User: How does this 89-residue minibinder sit on its target, a DUF6894 domain-containing protein from Alphaproteobacteria?

Starting design: HNEIYRVLVDKRTGEVLRAVRAKTGKEVVMADVLGKSDSNTARLFRHIAKYPGAPSRVTWENKEGEKFKIVMTPAKDPKLANVVVEKLQ

Target: MAQYFLHVHNGTGFTRDEEGQDFADLTAARIGAIDGIRSILSEEVRSGALDLAGQVEVTDAAGHIALTLPFEEAVEIHRRSTTIEESL

A model of the two together, with the target as the first chain:
């Protein structure tokens, strides 16, 4: 078990996690961060927005960065090809 | 020293249902306190509510560098949260 802190950079600003959470290991903390990002994004999509510019910064209790996880790495985005190219 | 506010929010939407200055019980507009619009205030609170393992304590910094300690705890109604906001100096 290890304690990690999940800090968020996004359009609202910087949110520092002062509580922390116990995880089995860093892999578990990464899964927790992915779940948190998906929860944030899913609720914003209901309001008609998708803001992928954010990231989660995972630190240990000493404040060392163990992982940086951009929001875009938590989801897979599929788009149509450019319509001009398709019509030609 | 620091101004403290007690806030009741909807956990899903982040909507502020009620906000008061802790010392006096007088109502405040939380958006004005945080230096944000109503919609961005709601966005902030719903993000805090959505963390897995729910960080119940965060320090949030707006773009002007003003810092706030935010503590979110469950309310009696499970759809709501009690929030204590302290403007730091």

Advisor: The binder's third strand pairs with the target's backbone from Phe14 to Glu19. Its second helix lies against target Leu6, Val8 and the helix bearing Ile40, Glu43 and Glu44. Every structure and outcome here is a computed prediction, with no laboratory measurement behind it.

User: The first candidate is H47Q/Y51L. Binder His47 hydrogen-bonds to target Asn10 and Glu44 and touches Ile40, while Tyr51 bonds to target Leu6's backbone and rests on Leu6 and Val8. Is this a predicted upgrade or downgrade?

Advisor: An upgrade, so it becomes the working design, the base for further mutations. Gln47 hydrogen-bonds to target Asn10, Thr12 and Thr15, while Leu51 only grazes the target. The flexible amide may suit that polar patch, but neither mutation is tested alone.

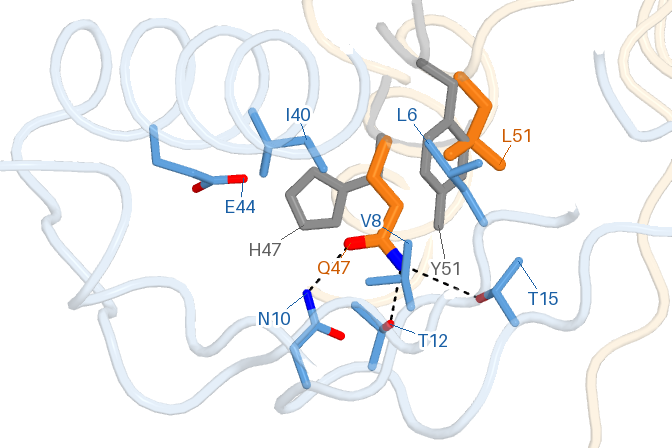
H47Q/Y51L, with old side chains gray, new ones orange, and target residues including Leu6, Asn10 and Thr15 blue. Throughout, dashed lines are the polar contacts of just the one model drawn; the description keeps to bonds found in a majority of the models.

User: Binder Thr59 pairs with target Arg16's backbone, and touches and hydrogen-bonds to Glu18. Is T59G expected to increase affinity?

Advisor: No, a decrease is expected, so Thr59 stays. Gly59 keeps the backbone pairing but loses target Glu18. Glycine's flexibility probably also makes the strand less stable.

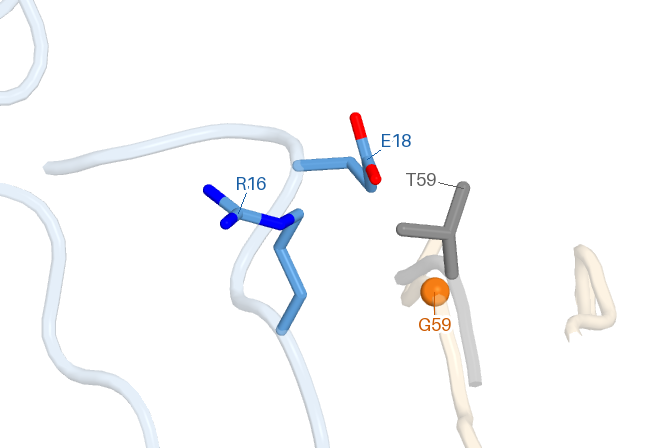
T59G beside target Arg16 and Glu18.

User: Binder Trp60 hydrogen-bonds to target Thr12's backbone. Quick question: does W60H improve predicted binding?

Advisor: Yes, by a large margin, and it joins the working design. His60 bonds to the backbone of target Thr12 and Phe14 and to Thr15, and nestles against Thr12 and Gly13. The smaller ring may fit this turn better in the present setting, though the added bonds need not be the cause.

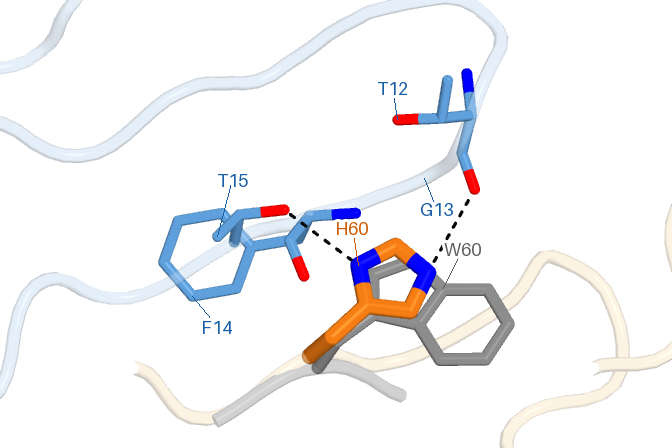
W60H beside target Thr12, Gly13, Phe14 and Thr15.

User: Binder Lys36 bonds to target Thr12's backbone. Pro52 touches target Leu6, Gly32 and Gly36, and its backbone bonds to Gln21. Is binding predicted to be better with K36L/P52Q?

Advisor: Yes, better, and both carry forward. Leu36 rests on target Thr12, while Gln52 bonds to target Leu6's backbone and touches Asp17. Either the nonpolar contact or the bond to an exposed backbone group could be responsible.

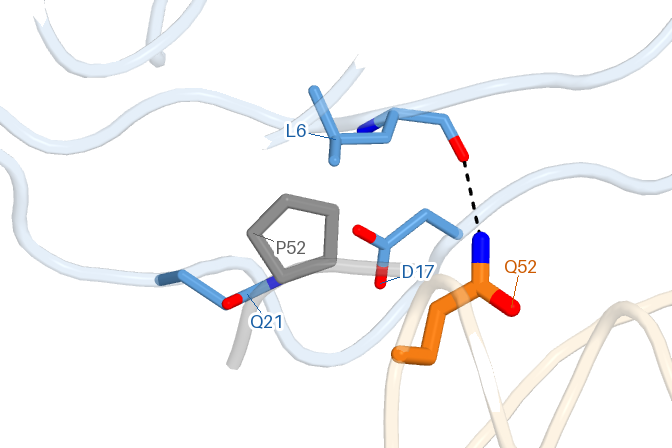
P52Q, with the old binder laid onto the new pose, near target Leu6, Asp17 and Gln21.

User: Binder Lys50 bonds to target Ser39 and lies against Ser39 and Ile40, while Gln52 holds target Leu6 and Asp17. Following K50Y/Q52F, how does modelled binding compare with the working design's?

Advisor: It is comparable, so neither is kept. The rings cover the same target residues without the hydrogen bonds, perhaps trading polar contact for an equal worth of packing.

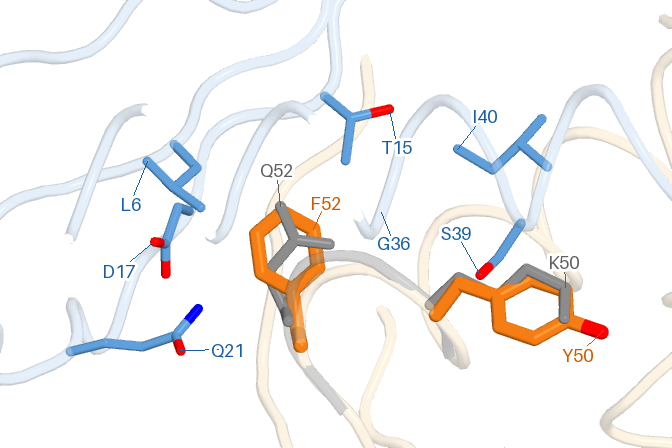
K50Y/Q52F near target Leu6, Asp17, Ser39 and Ile40.

User: Binder Asn62 just brushes target Thr12 and Gly13. Which way does predicted affinity move with N62S?

Advisor: Nowhere, and Asn62 stays. Ser62 only grazes target Thr12, so this side chain probably contributes little.

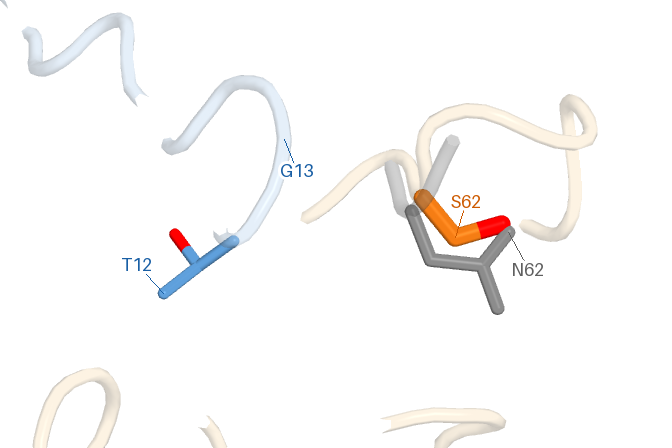
N62S beside target Thr12 and Gly13.

User: Binder Arg46 lies against target Glu43 and Glu44, forming a salt bridge with the latter. Is R46W a computed upgrade or downgrade?

Advisor: Neither, a sideways move that is not adopted. Trp46 covers target Ile40, Glu43 and Glu44 and bonds to Ile40's backbone, which may offset the lost salt bridge.

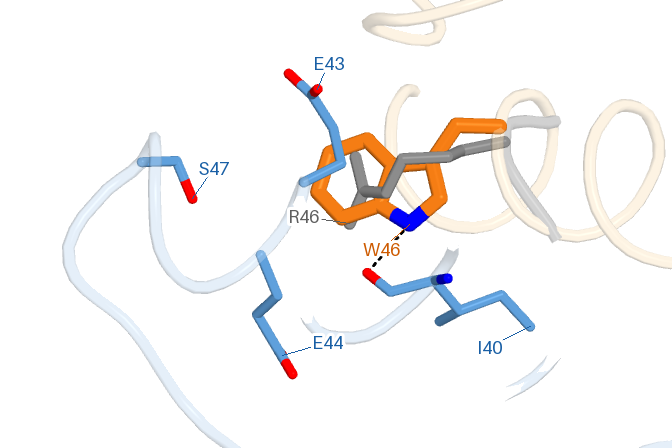
R46W near target Ile40, Glu43 and Glu44.

User: Binder Asn40 rests on target Thr12. Should we expect higher affinity from N40E?

Advisor: No change is expected, so Asn40 remains. Glu40 makes the same contact, and its charge apparently finds no partner.

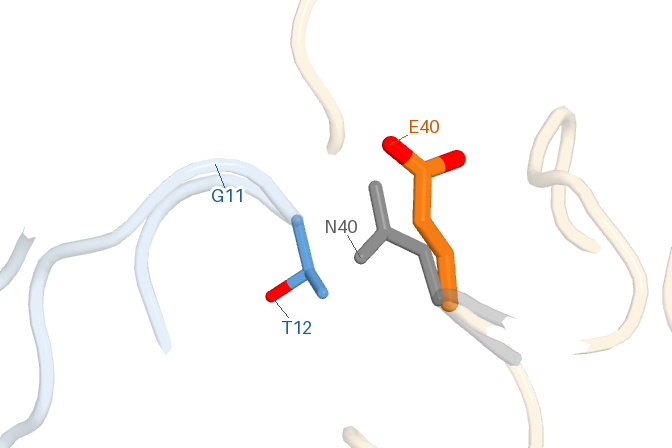
N40E beside target Gly11 and Thr12.

User: Binder Pro55 skims target Glu19, as Asn62 does target Thr12 and Gly13. Does P55R/N62Q help predicted binding?

Advisor: No, it stays about the same, and the pair is set aside. Arg55 hardly reaches target Glu19 despite their opposite charges, and Gln62 only brushes target Thr12. Both positions seem peripheral.

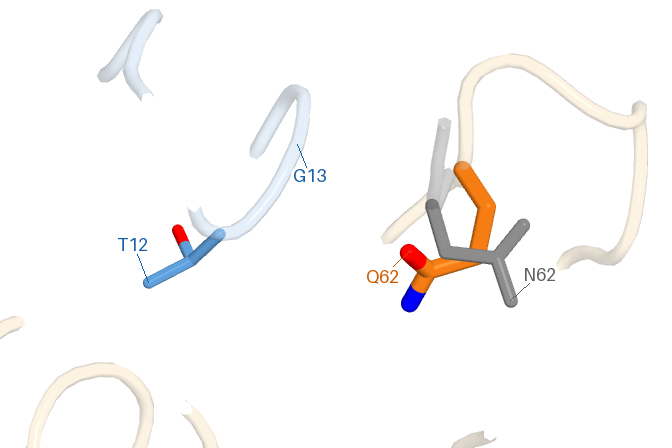
N62Q beside target Thr12 and Gly13.

User: Binder Arg46 forms its salt bridge with target Glu44, and His60 bonds to target Thr12, Phe14 and Thr15. Does the modelled binder bind better with R46F/H60W?

Advisor: No, about the same, so the working design stands. Phe46 lies on target Ser39, Ile40 and Glu43, while Trp60 bonds to target Thr12 and touches Thr12 and Thr15. Given histidine's earlier gain, this is surprising. Phe46 or the other intervening mutations may compensate, but the contacts do not settle it.

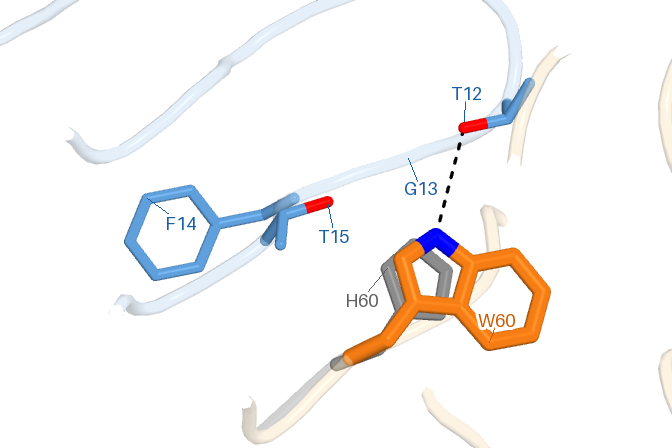
H60W beside target Thr12, Gly13, Phe14 and Thr15.

User: Binder Leu51 now sits against target Gly36, Ile40 and Val56, its backbone bonded to Gln21. Thr59 holds target Arg16 and Glu18. How does L51A/T59A compare with the working design?

Advisor: It is predicted to bind worse and is dropped. Ala51 has no lasting contact, and Ala59 still touches target Arg16 and Glu18 but loses the bond to Glu18. Binder Gln52 also loses its bond to target Leu6. Uncovering the nonpolar patch, weakening the strand, or both could explain the decline.

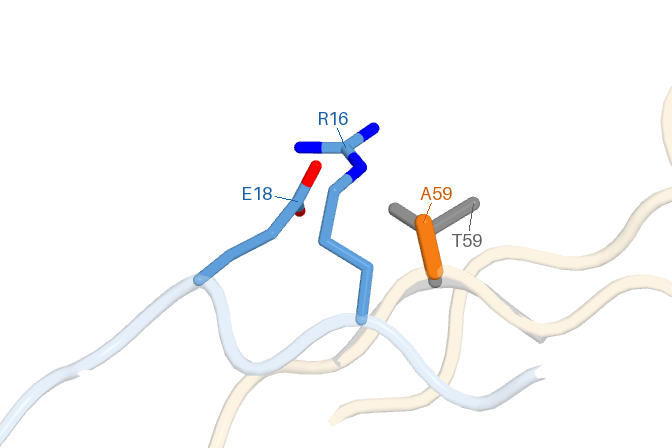
T59A beside target Arg16 and Glu18.

User: Binder Thr59 bonds to target Glu18, and His60 to target Thr12, Phe14 and Thr15. Where does computed affinity go with T59I/H60F?

Advisor: It stays put, as does the working design. Those bonds vanish, but Ile59 still pairs with target Arg16 and touches Glu18, and Phe60 covers target Thr12 and Gly13. A branched side chain at 59 and a ring at 60 may matter more than their polar groups.

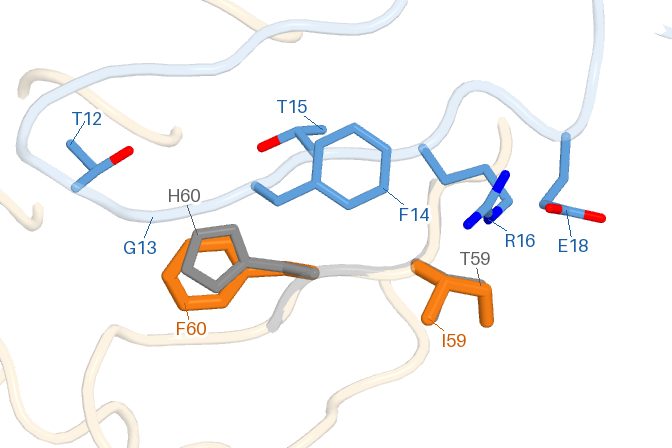
T59I/H60F near target Thr12, Gly13, Arg16 and Glu18.

User: Binder Arg12 forms a salt bridge with target Glu43 but sits near the target's positive Arg46. Is R12H an upgrade or a downgrade in the predictions?

Advisor: Neither, so Arg12 is retained. His12 hydrogen-bonds to target Glu43, and shedding both an attraction and a repulsion may even out.

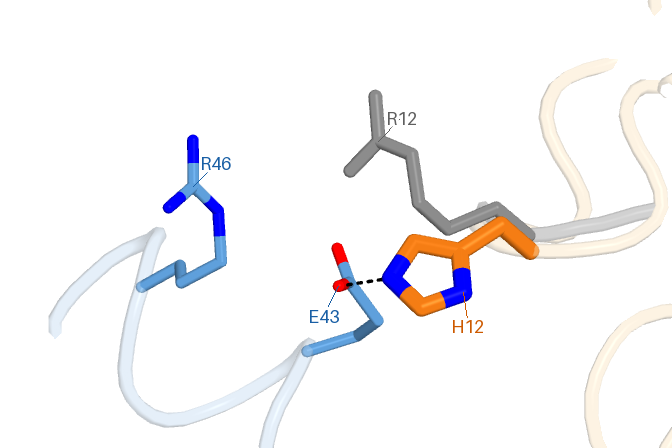
R12H beside target Glu43 and Arg46.

User: Binder Arg12 meets target Glu43, while Arg57 pairs with the backbone of target Glu18 and Glu19 and forms a salt bridge with Glu19. Is R12K/R57K expected to raise affinity?

Advisor: No change is expected, and neither is kept. Lys12 touches target Glu43, and Lys57's backbone bonds to target Glu18 and Glu19. The salt bridges disappear, suggesting they add little.

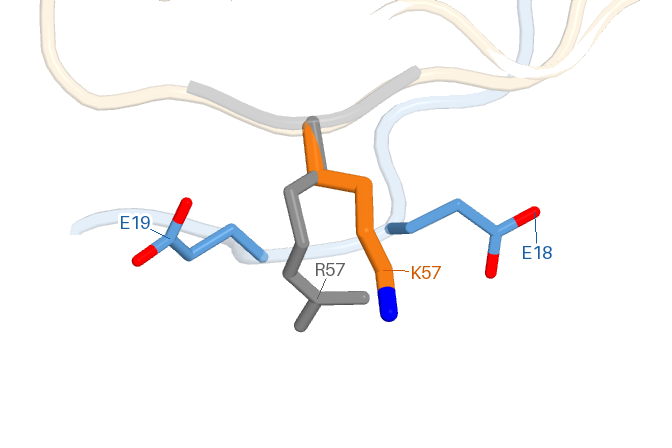
R57K beside target Glu18 and Glu19.

User: Binder Pro55 grazes target Glu19, and Arg57 holds target Glu18 and Glu19. Does P55R/R57Y strengthen modelled binding?

Advisor: No, it stays about level, so the pair is left out. Arg55 only skims target Glu19. Tyr57 keeps the backbone pairing and packing with target Glu18, which may be all this position needs.

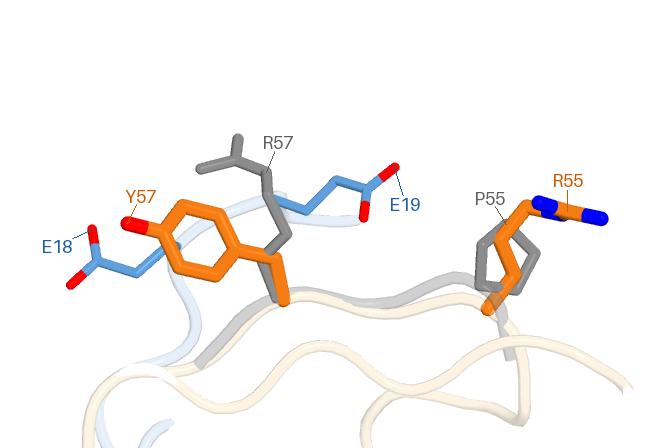
P55R/R57Y beside target Glu18 and Glu19.

User: Binder Asn40 and Arg43 touch target Thr12, and Arg43 forms salt bridges with target Glu44 and Asp51. Is binding predicted to improve with N40G/R43Q?

Advisor: No, it is about the same, and neither carries forward. Gly40 scarcely meets target Thr12, while Gln43 touches it and hydrogen-bonds to target Glu44. A neutral polar contact seems sufficient here.

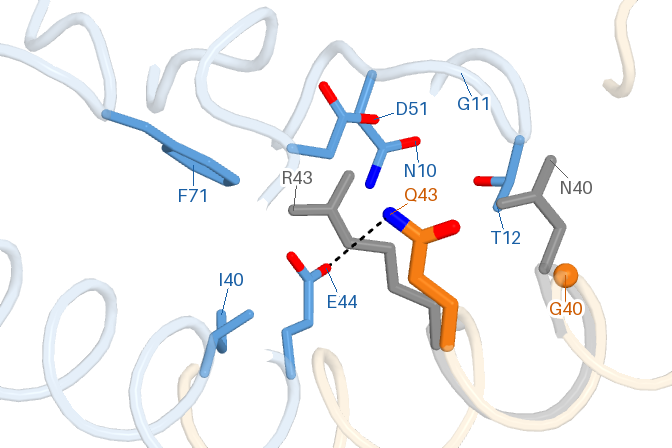
N40G/R43Q near target Thr12, Glu44 and Asp51.

User: Binder Arg57 pairs with target Glu18 and Glu19 and has its salt bridge to Glu19. Following R57K alone, how does the binder compare with the working design?

Advisor: It is predicted to bind comparably, so Arg57 stays. Lys57 loses the salt bridge but still pairs with target Glu18, again suggesting that backbone matters more than charge here.

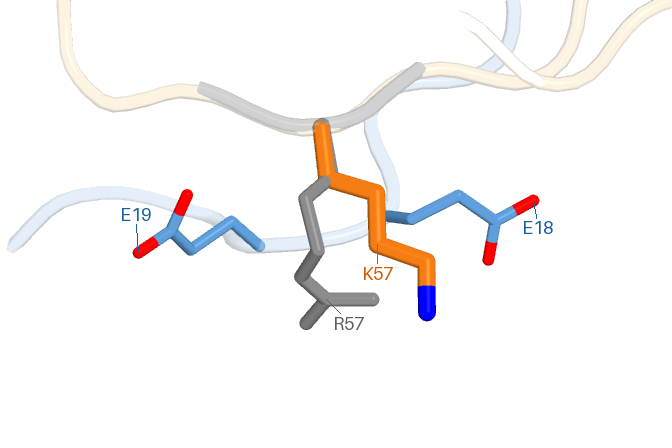
R57K near target Glu18 and Glu19.

User: Which design ranks highest overall?

Advisor: The one carrying K36L/H47Q/Y51L/P52Q/W60H, which is predicted to bind far better than the start, with a confidently modelled interface.

Its sequence: HNEIYRVLVDKRTGEVLRAVRAKTGKEVVMADVLGLSDSNTARLFRQIAKLQGAPSRVTHENKEGEKFKIVMTPAKDPKLANVVVEKLQ

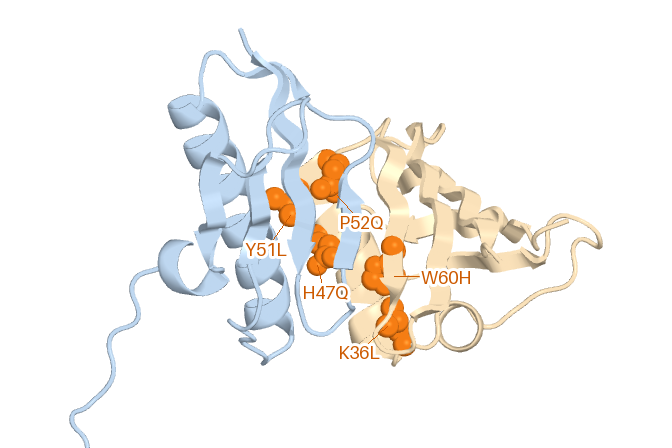
The whole final complex, with the target pale blue, the binder pale orange and side chains that differ from the start as orange spheres.

User: What does this target want from a binder?

Advisor: The predictions favor a binder strand, residues 57 to 61, paired with the target's backbone from Phe14 to Glu19. Position 59 seems to suit a branched, strand-forming residue such as threonine. Histidine at 60, against the target's Thr12 turn, gives the clearest gain from a single mutation, although other rings hold level when paired with another change.

On the binder's helix, they favor Gln47 facing target Asn10 and Thr15, nonpolar Leu51 on target Gly36, Ile40 and Val56, and Gln52 reaching target Leu6's backbone, with the binder's loop residue Leu36 on target Thr12. These arrive in pairs, so their individual shares are uncertain.

The substitutions tried at binder positions 12, 40, 43, 46, 50, 55, 57 and 62 make little predicted difference, even when salt bridges are lost. What the predictions disfavor is trimming the central side chains, whether to glycine at 59 or to alanine at 51 and 59 together.